Engineer: The target is an acyl carrier protein from Alphaproteobacteria: MKPFFFEVVGAISQVLQLAEPPNWTEATRLEADLGMDSGLMLELIMQIEETIPRVVIDQATLSYDQFETVGSVCDFVCASQKQEAVA

The starting binder is a nanobody: QVQLVESGGGLVQAGGSLRLSCAASGFTSSGSIIAWYRQAPGKEREWVAAIAWSRGTTRYADSVKGRFTISRDNAKNTVYLQMNSLKPEDTAVYYCNVLTFRRSEPNQNYWGQGTQVTVSA

In silico complex, binder last:
């Protein structure tokens, strides 16, 4: 599993208002399989920023490629996570 | 073209309340986030709150959580910021911002002119 897989699945589930845990994979397609449009993809970004620590997403650089699959969202979240300050 | 008009700013005593409005036109609402930012003199502009237009997911900066509420009226294409329990530290120019996200177009970022909020001790 890629980093943040379960967190991303949880966030998508919240946005889609699912009652049950989904059985998705990294290959599951957000638009083609789950019916997410640009509005729901923005809702997902906001949910991810709320629930995953230190994620800061530069909304000016968003593209649909980042939301192709569950796996691509995981990659995007990983790339968007800020390092904590060194103690 | 996207146009944003903020209103509702003013002078208020600490502990008081204000409601800001951001009237928006010229964009489709489904692929948009509308946000409030603020800038105090000598400081960088900081994010305050945001609402995603599709289902109304909201986020707040920690400094305003529990005191400010962002909401929307889809029929009027208007977003509100209800500011309660105001503090002198909330004094700033408040700006409305719209980000649009579409499949085949670059993201677009639009700003209003701002409205002054002044909170006296």
């Amino acid at each position: 599993m890629k980093p943040f897989f379960f967190e991303v699945v949880g966030a998508i589930s919240q946005v889609l208002q699912l009652a049950e845990p989904p059985n998705w994979t990294e290959a599951t397609r957000l638009e083609a399989d789950l019916g997410m449009d640009s509005g729901l993809m923005l809702e997902l970004i906001m949910q991810i920023e709320e629930t995953i620590p230190r994620v800061v997403i530069d909304q000016a650089t968003l593209s649909y490629d980042q939301f192709e699959t569950v796996g691509s969202v995981c990659d995007f979240v990983c790339a968007s996570q800020k390092q904590e300050a060194v103690a | 073209q996207v146009q944003l008009v903020e209103s509702g700013g003013g002078l208020v005593q600490a502990g008081g309340s204000l409601r800001l409005s951001c009237a928006a036109s010229g964009f489709t609402s489904s692929g948009s986030i509308i946000a409030w930012y603020r800038q105090a003199p000598g400081k960088e502009r900081e994010w305050v709150a945001a609402i995603a237009w599709s289902r109304g997911t909201t986020r707040y900066a920690d400094s305003v959580k529990g005191r400010f509420t962002i909401s929307r009226d889809n029929a009027k294409n208007t977003v509100y910021l209800q500011m309660n329990s105001l503090k002198p530290e909330d004094t700033a120019v408040y700006y409305c911002n719209v980000l649009t996200f579409r499949r085949s177009e670059p993201n677009q970022n639009y700003w209003g002119q701002g409205t002054q909020v002044t909170v006296s001790a």

Where do they meet?

Analyst: The site is mostly helical. The target offers hydrophobic L42, M46, L62, Y64 and F67, polar Q59, and acidic E31, E43, E49 and E50. Numbering runs sequentially along each chain, without an antibody scheme. Every structure and effect on binding here is computed rather than measured.

Engineer: The first candidate has T to I at position 57 in CDR2 and L to Q at 99 in CDR3. T57 hydrogen-bonds to target E43, and L99 rests against target Q59. Would the pair hurt how this binder sticks?

Analyst: Yes, it's predicted to hurt, with some doubt. No reliable pose emerges. Losing either the hydroxyl or the hydrophobic leucine could be responsible. The start remains the running best.

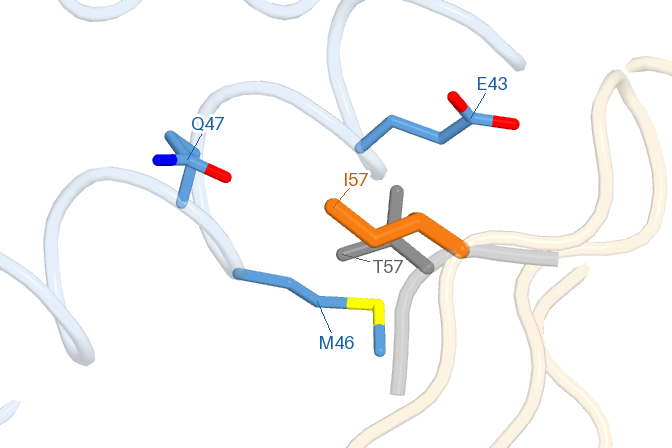
T to I at binder position 57, old side chain gray and new orange, with target E43, M46 and Q47 in blue. Throughout, dashed lines are the polar contacts of just the one model drawn; a bond that most other predictions lack is treated as absent in the text.

Engineer: Would you expect S to D at position 30 in CDR1, with R to K at 59 in CDR2, to help engagement? S30 grazes target S38, while R59 lies against target M46 and forms a salt bridge with E49.

Analyst: No, predicted engagement seems unaffected. D30 finds no lasting contact, and K59 keeps target M46 without the salt bridge, which suggests that bridge is dispensable.

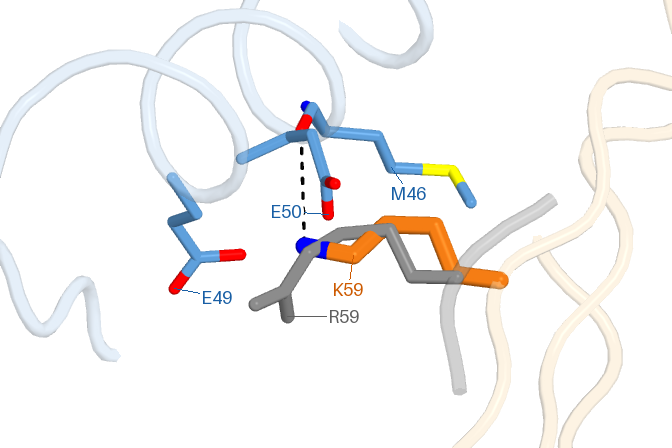
R to K at binder position 59, with target M46, E49 and E50.

Engineer: Does T to S at position 57 leave binding intact, given threonine's hydrogen bond to target E43?

Analyst: Yes, it's predicted to be essentially untouched. Serine keeps that bond and meets target M46, so the hydroxyl may be enough. Binder Y37 gains target Q59, while binder R55 leaves target L40.

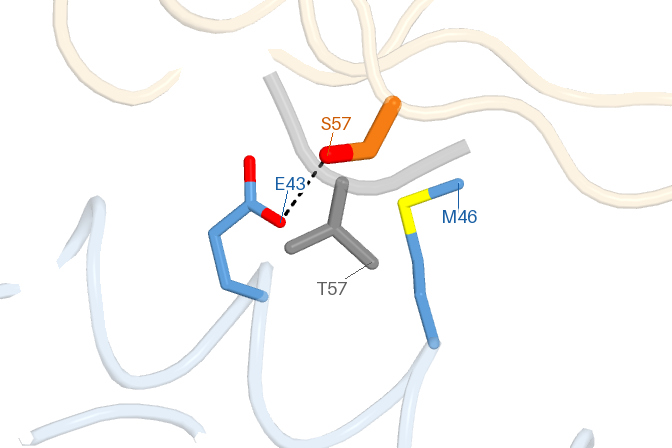
T to S at binder position 57, with target E43 and M46.

Engineer: Rate S to R at position 54 in CDR2, plus R to H at 59, as positive, negative or null for affinity. S54 only brushes target G39, and R59 contacts target M46 and E49.

Analyst: Null, by the prediction. The pose shifts, with H59 keeping target M46 and hydrogen-bonding to E50. Binder Y37 bonds to target Q59, and binder W47 meets target M46 and E50, perhaps offsetting the rearrangement. R54 has no stable partner.

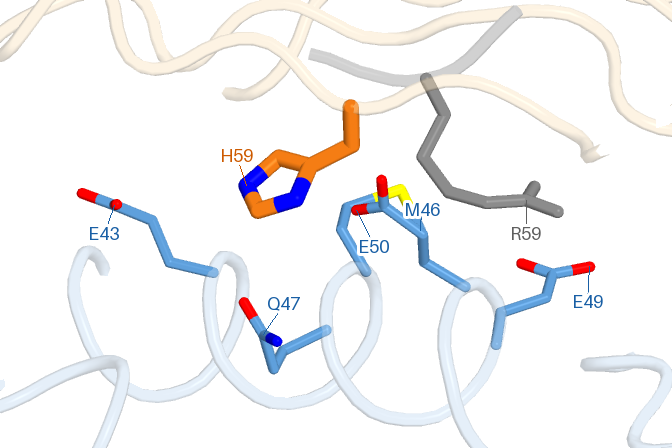
R to H at binder position 59, with target M46, E49 and E50.

Engineer: Would S to Y at position 30, where serine skims target S38, strengthen the binder's grip?

Analyst: No, modelled binding stays roughly where it was. Tyrosine hydrogen-bonds to target D37 and lies against D37 and G39, and binder S54 gains a bond to target E43. These additions apparently count for little, and the start is still the running best.

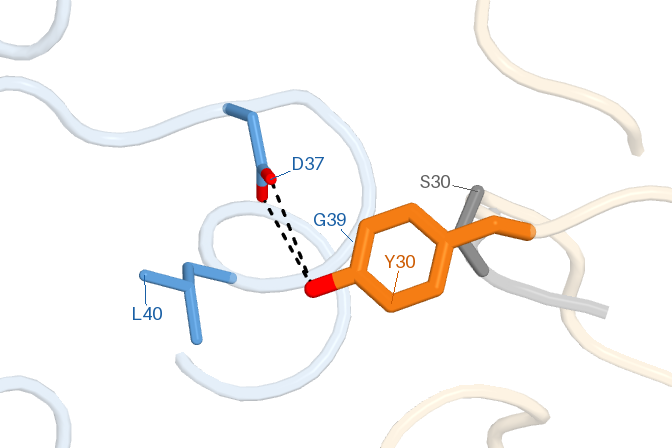
S to Y at binder position 30, with target D37, G39 and L40.

Engineer: Does I to F at position 33 in CDR1, with L to E at 99, leave binding unchanged? Both old residues touch target Q59, and I33 also meets target L42.

Analyst: No, predicted binding goes down, and the binder has no dependable pose. The ring might crowd the interface, or the charge might be costly to bury; the pair doesn't separate those possibilities.

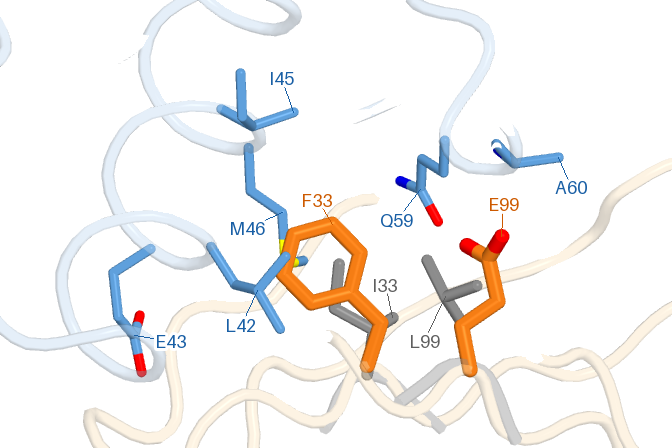
I to F at binder position 33 and L to E at 99, overlaid on the earlier pose, with target L42, M46 and Q59.

Engineer: Binder N109 in CDR3 has no lasting target contact. Would N to Q at position 109 hurt how the binder sticks?

Analyst: No, it's actually predicted to help a great deal, and this becomes the running best. Q109 has no lasting contact either. Elsewhere, binder T57 gains target M46, binder L99 gains target A60, and binder N107 bonds to that alanine's backbone. The effect may be indirect, through loop positioning, since contacts at 109 don't explain it.

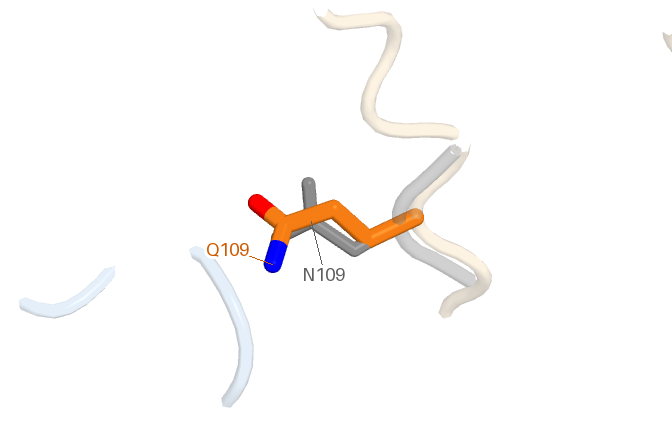
N to Q at binder position 109, with no target residue close enough to draw.

Engineer: Binder N107 in CDR3 now hydrogen-bonds to the backbone of target Q59, A60 and L62. Would you expect N to G at position 107 to help engagement?

Analyst: No, it's expected to hinder it. Glycine makes only a backbone bond to target L62, and binder S54 and R55 lose contacts with target E43 and L40, respectively. The asparagine amide probably fastens the loop in a way flexible glycine cannot.

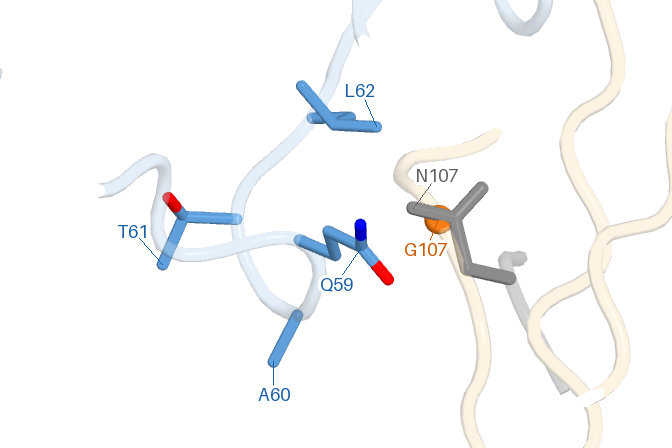
N to G at binder position 107, with target Q59, A60, T61 and L62.

Engineer: Does S to H at position 54 leave binding intact? Serine now nestles against target G39 and E43, bonding to E43 through its own backbone.

Analyst: No, it impairs predicted binding. Histidine contacts target G39 and L40 instead, and binder T57 also loses its backbone bond to target E43. The ring plausibly disturbs how CDR2 fits around that glutamate.

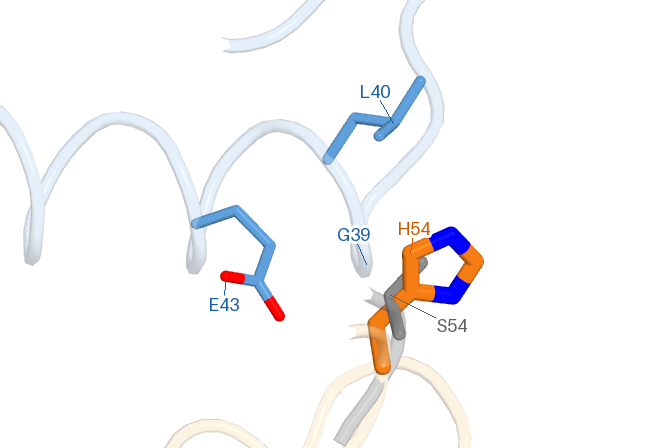
S to H at binder position 54, with target G39, L40 and E43.

Engineer: Binder I33 sits against target L42 and M46. How would you rate I to A at position 33 for affinity?

Analyst: Strongly negative, by the prediction. Alanine keeps only target L42, and binder S54 loses target G39 and E43. New contacts, including a salt bridge from binder R55 to target E43, don't compensate. A methyl group is probably too small to cover this hydrophobic patch.

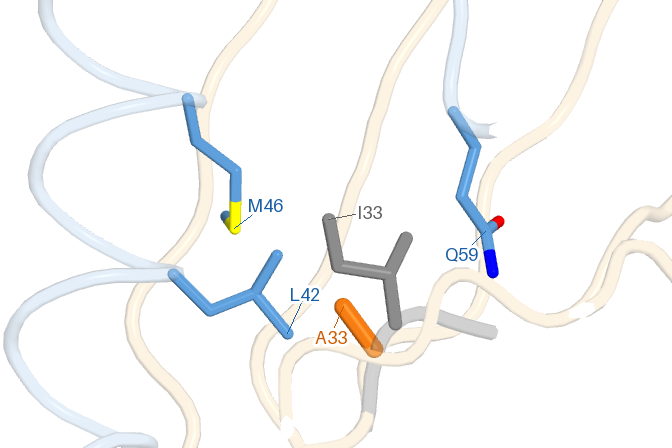
I to A at binder position 33, with target L42, M46 and Q59.

Engineer: Would F to W at position 101 in CDR3 strengthen the grip? Phenylalanine lies among target S38, M41, L42, L62, S63, Y64 and F67, with its backbone bonded to S38.

Analyst: No, the modelled grip weakens sharply. Tryptophan keeps the bond and all the packing except against target S38, so the contacts hardly explain the size of the drop. The pocket may fit the larger ring poorly.

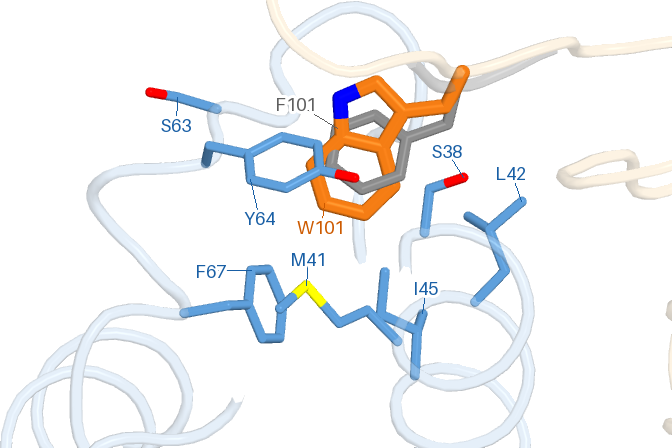
F to W at binder position 101, with target S38, M41, L42, Y64 and F67.

Engineer: Does R to N at position 55 in CDR2 leave binding unchanged? Arginine bonds to the backbone of target V15 and lies along L40 and E43, while its own backbone bonds to E43.

Analyst: No, computed binding goes down. Asparagine touches only target G39, and the pose shifts. CDR1 gains backbone bonds to target S38 and Q59, but binder I33 loses target M46. Arginine's reach likely helps seat the binder.

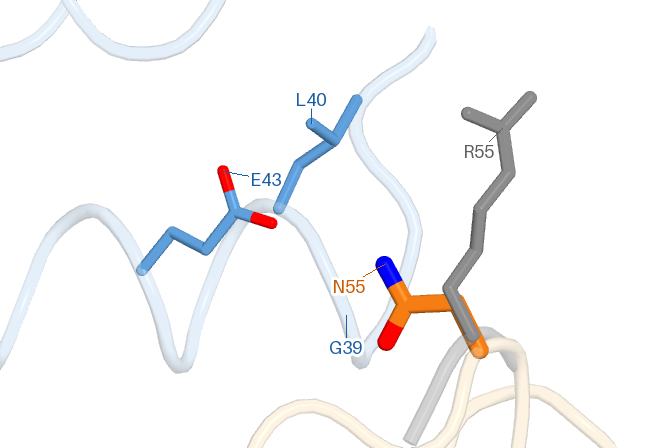
R to N at binder position 55, the old binder overlaid on the new pose, with target G39, L40 and E43.

Engineer: Would L to F at position 99, with R to H at 102, hurt how the binder sticks? In CDR3, L99 contacts target Q59 and A60, and R102 just brushes target Y64.

Analyst: No, the pair is predicted to help, and both join Q109 in the running best. F99 lies against target L42, Q59 and L62, while H102 only skims target S38 and Y64. Better hydrophobic coverage by the ring is a plausible reason, though neither replacement is isolated.

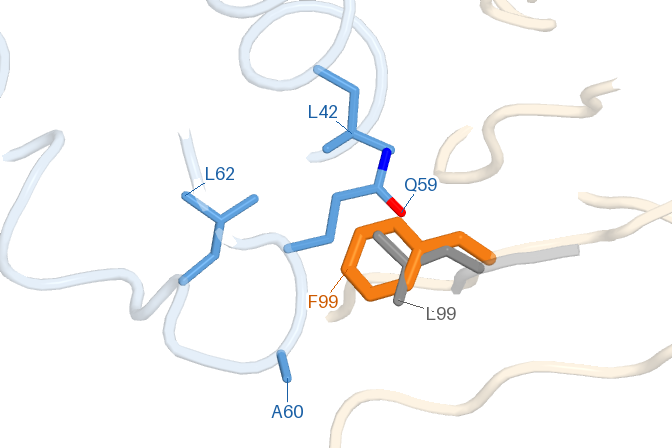
L to F at binder position 99, with target L42, Q59, A60 and L62.

Engineer: Would you expect G to L at position 31 in CDR1, with A to G at 52 in CDR2, to help engagement? G31 lightly touches target S38, G39 and L42, and A52 rests on target E43.

Analyst: No, it's expected to hinder engagement. Both new residues make only glancing contact, and binder S54 stops packing against target G39 and E43, although binder T57 gains packing on that glutamate. Added bulk in CDR1 or a looser CDR2 could be responsible.

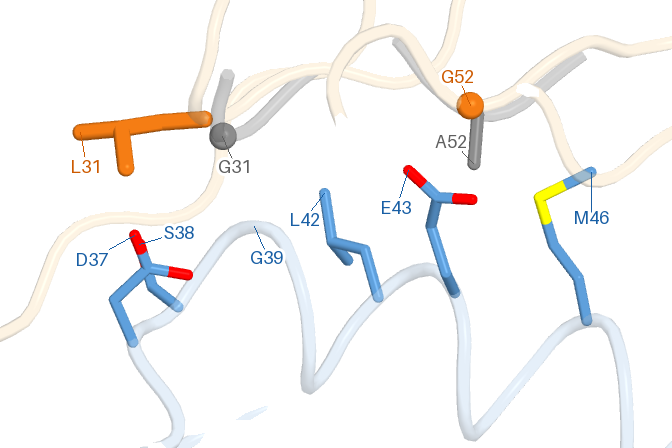
G to L at binder position 31 and A to G at 52, with target S38, G39, L42 and E43.

Engineer: Does G to H at position 56 in CDR2, with F to Y at 99, leave binding intact? The G56 backbone bonds to target E43, and F99 covers target L42, Q59 and L62.

Analyst: No, it severely impairs predicted binding. Tyrosine keeps those contacts and adds a bond to the backbone of target Q59. However, binder H56 and T57 lose their backbone bonds to target E43. Disrupting CDR2 may matter, as may burying the new hydroxyl.

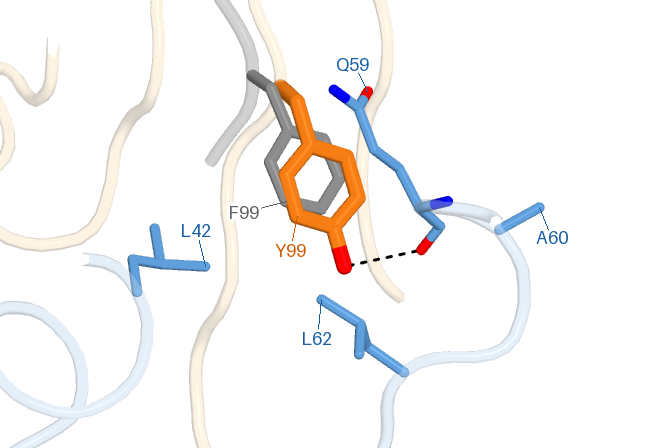
F to Y at binder position 99, with target L42, Q59, A60 and L62.

Engineer: Rate G to L at position 31, with S to N at 32, for affinity. Both CDR1 residues graze target L42, and G31 also brushes target S38 and G39.

Analyst: Strongly negative, as modelled. The new side chains still make only faint contact, while binder S54 loses its packing and binder G56 its bond to target E43. Larger residues here may push the neighbouring CDR2 out of place.

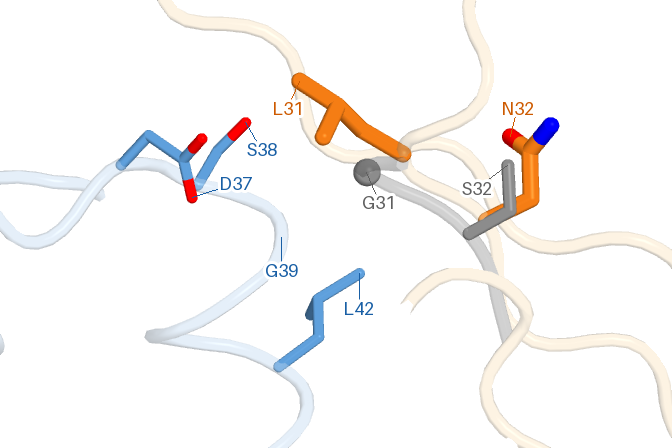
G to L at binder position 31 and S to N at 32, with target D37, S38, G39 and L42.

Engineer: Would S to N at position 54 strengthen the grip? Serine still sits against target G39 and E43, with its backbone bond to E43.

Analyst: No, the predicted grip weakens. Asparagine merely skims target G39, L40 and E43, and binder G56 and T57 lose their backbone bonds to that glutamate. As with histidine, a larger residue seems to disturb this snug fit. Arginine's neutral result comes with another replacement, in a design lacking that fit.

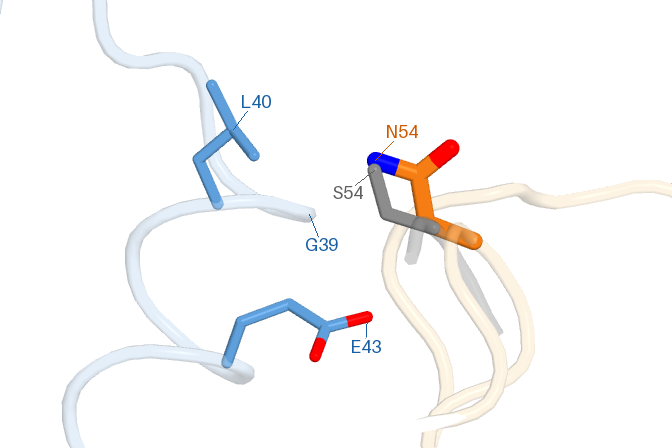
S to N at binder position 54, with target G39, L40 and E43.

Engineer: Does G to K at position 31, with S to G at 54, leave binding unchanged? G31 grazes target S38, G39 and L42, and S54 holds target G39 and E43.

Analyst: No, computed binding falls steeply. Binder K31 forms a salt bridge with target E31, but G54 only brushes target S38, and binder A52, G56 and T57 lose contacts with target E43. The new charge pair apparently cannot repay that loss, which either replacement could cause.

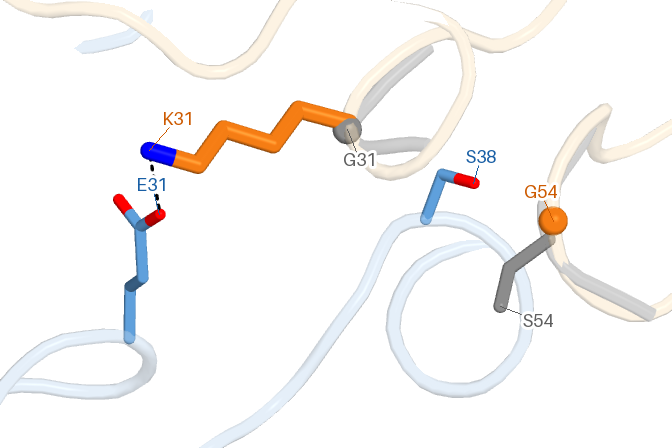
G to K at binder position 31 and S to G at 54, the old binder overlaid on the new pose, with target E31 and S38.

Engineer: Would G to H at position 56 alone hurt how the binder sticks, given glycine's backbone bond to target E43?

Analyst: Yes, it's predicted to hurt. Histidine has no stable contact, and binder T57 loses its backbone bond to target E43, even as binder S54 and R55 gain side-chain bonds to it. Glycine probably permits the turn around that glutamate. The drop is smaller than with Y99 included, suggesting the tyrosine carries its own cost.

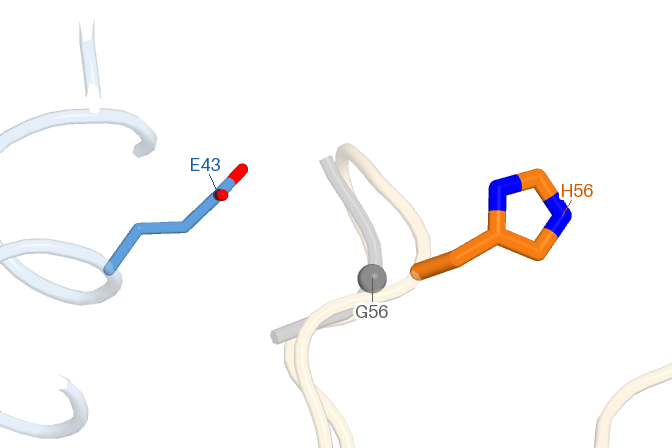
G to H at binder position 56, with target E43.

Engineer: Which design comes out best overall?

Analyst: The one carrying N to Q at position 109, L to F at 99 and R to H at 102. It has a confidently modelled interface and is predicted to bind far better than the start: QVQLVESGGGLVQAGGSLRLSCAASGFTSSGSIIAWYRQAPGKEREWVAAIAWSRGTTRYADSVKGRFTISRDNAKNTVYLQMNSLKPEDTAVYYCNVFTFHRSEPNQQYWGQGTQVTVSA

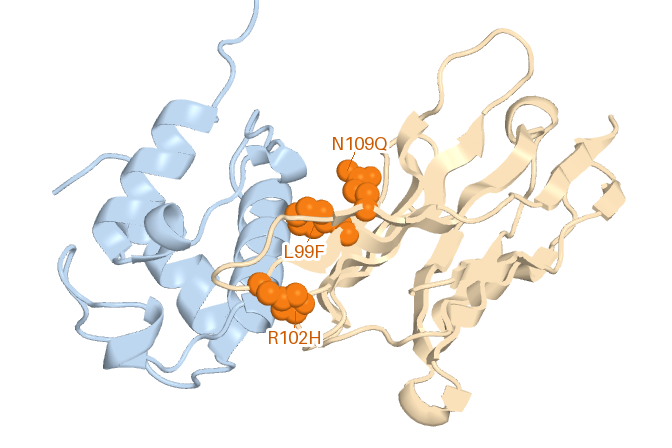
The final complex, target pale blue and binder pale orange, with side chains that differ from the start as orange spheres.

Engineer: What does this target want from a binder?

Analyst: The predictions favor closely fitted hydrophobic side chains: binder I33 over target L42 and M46, F101 in the pocket lined by target M41, Y64 and F67, and probably F99 against target L42 and L62. They also favor a CDR2 turn that offers backbone hydrogen bonds to target E43, with small S54, long R55, G56 and probably a hydroxyl at 57. In CDR3, they prefer the N107 amide against the target backbone, and glutamine at 109 despite its lack of contact.

Binder R59 and R103 pair with target glutamates, though 59 tolerates change in the starting design and 103 is untested. The predictions disfavor shrinking binder positions 33, 55 or 107, enlarging 56 or 101, and probably adding bulk at 31 or polarity at 99. New hydrogen bonds or salt bridges are not expected to pay off when they come at the expense of the fit around target E43.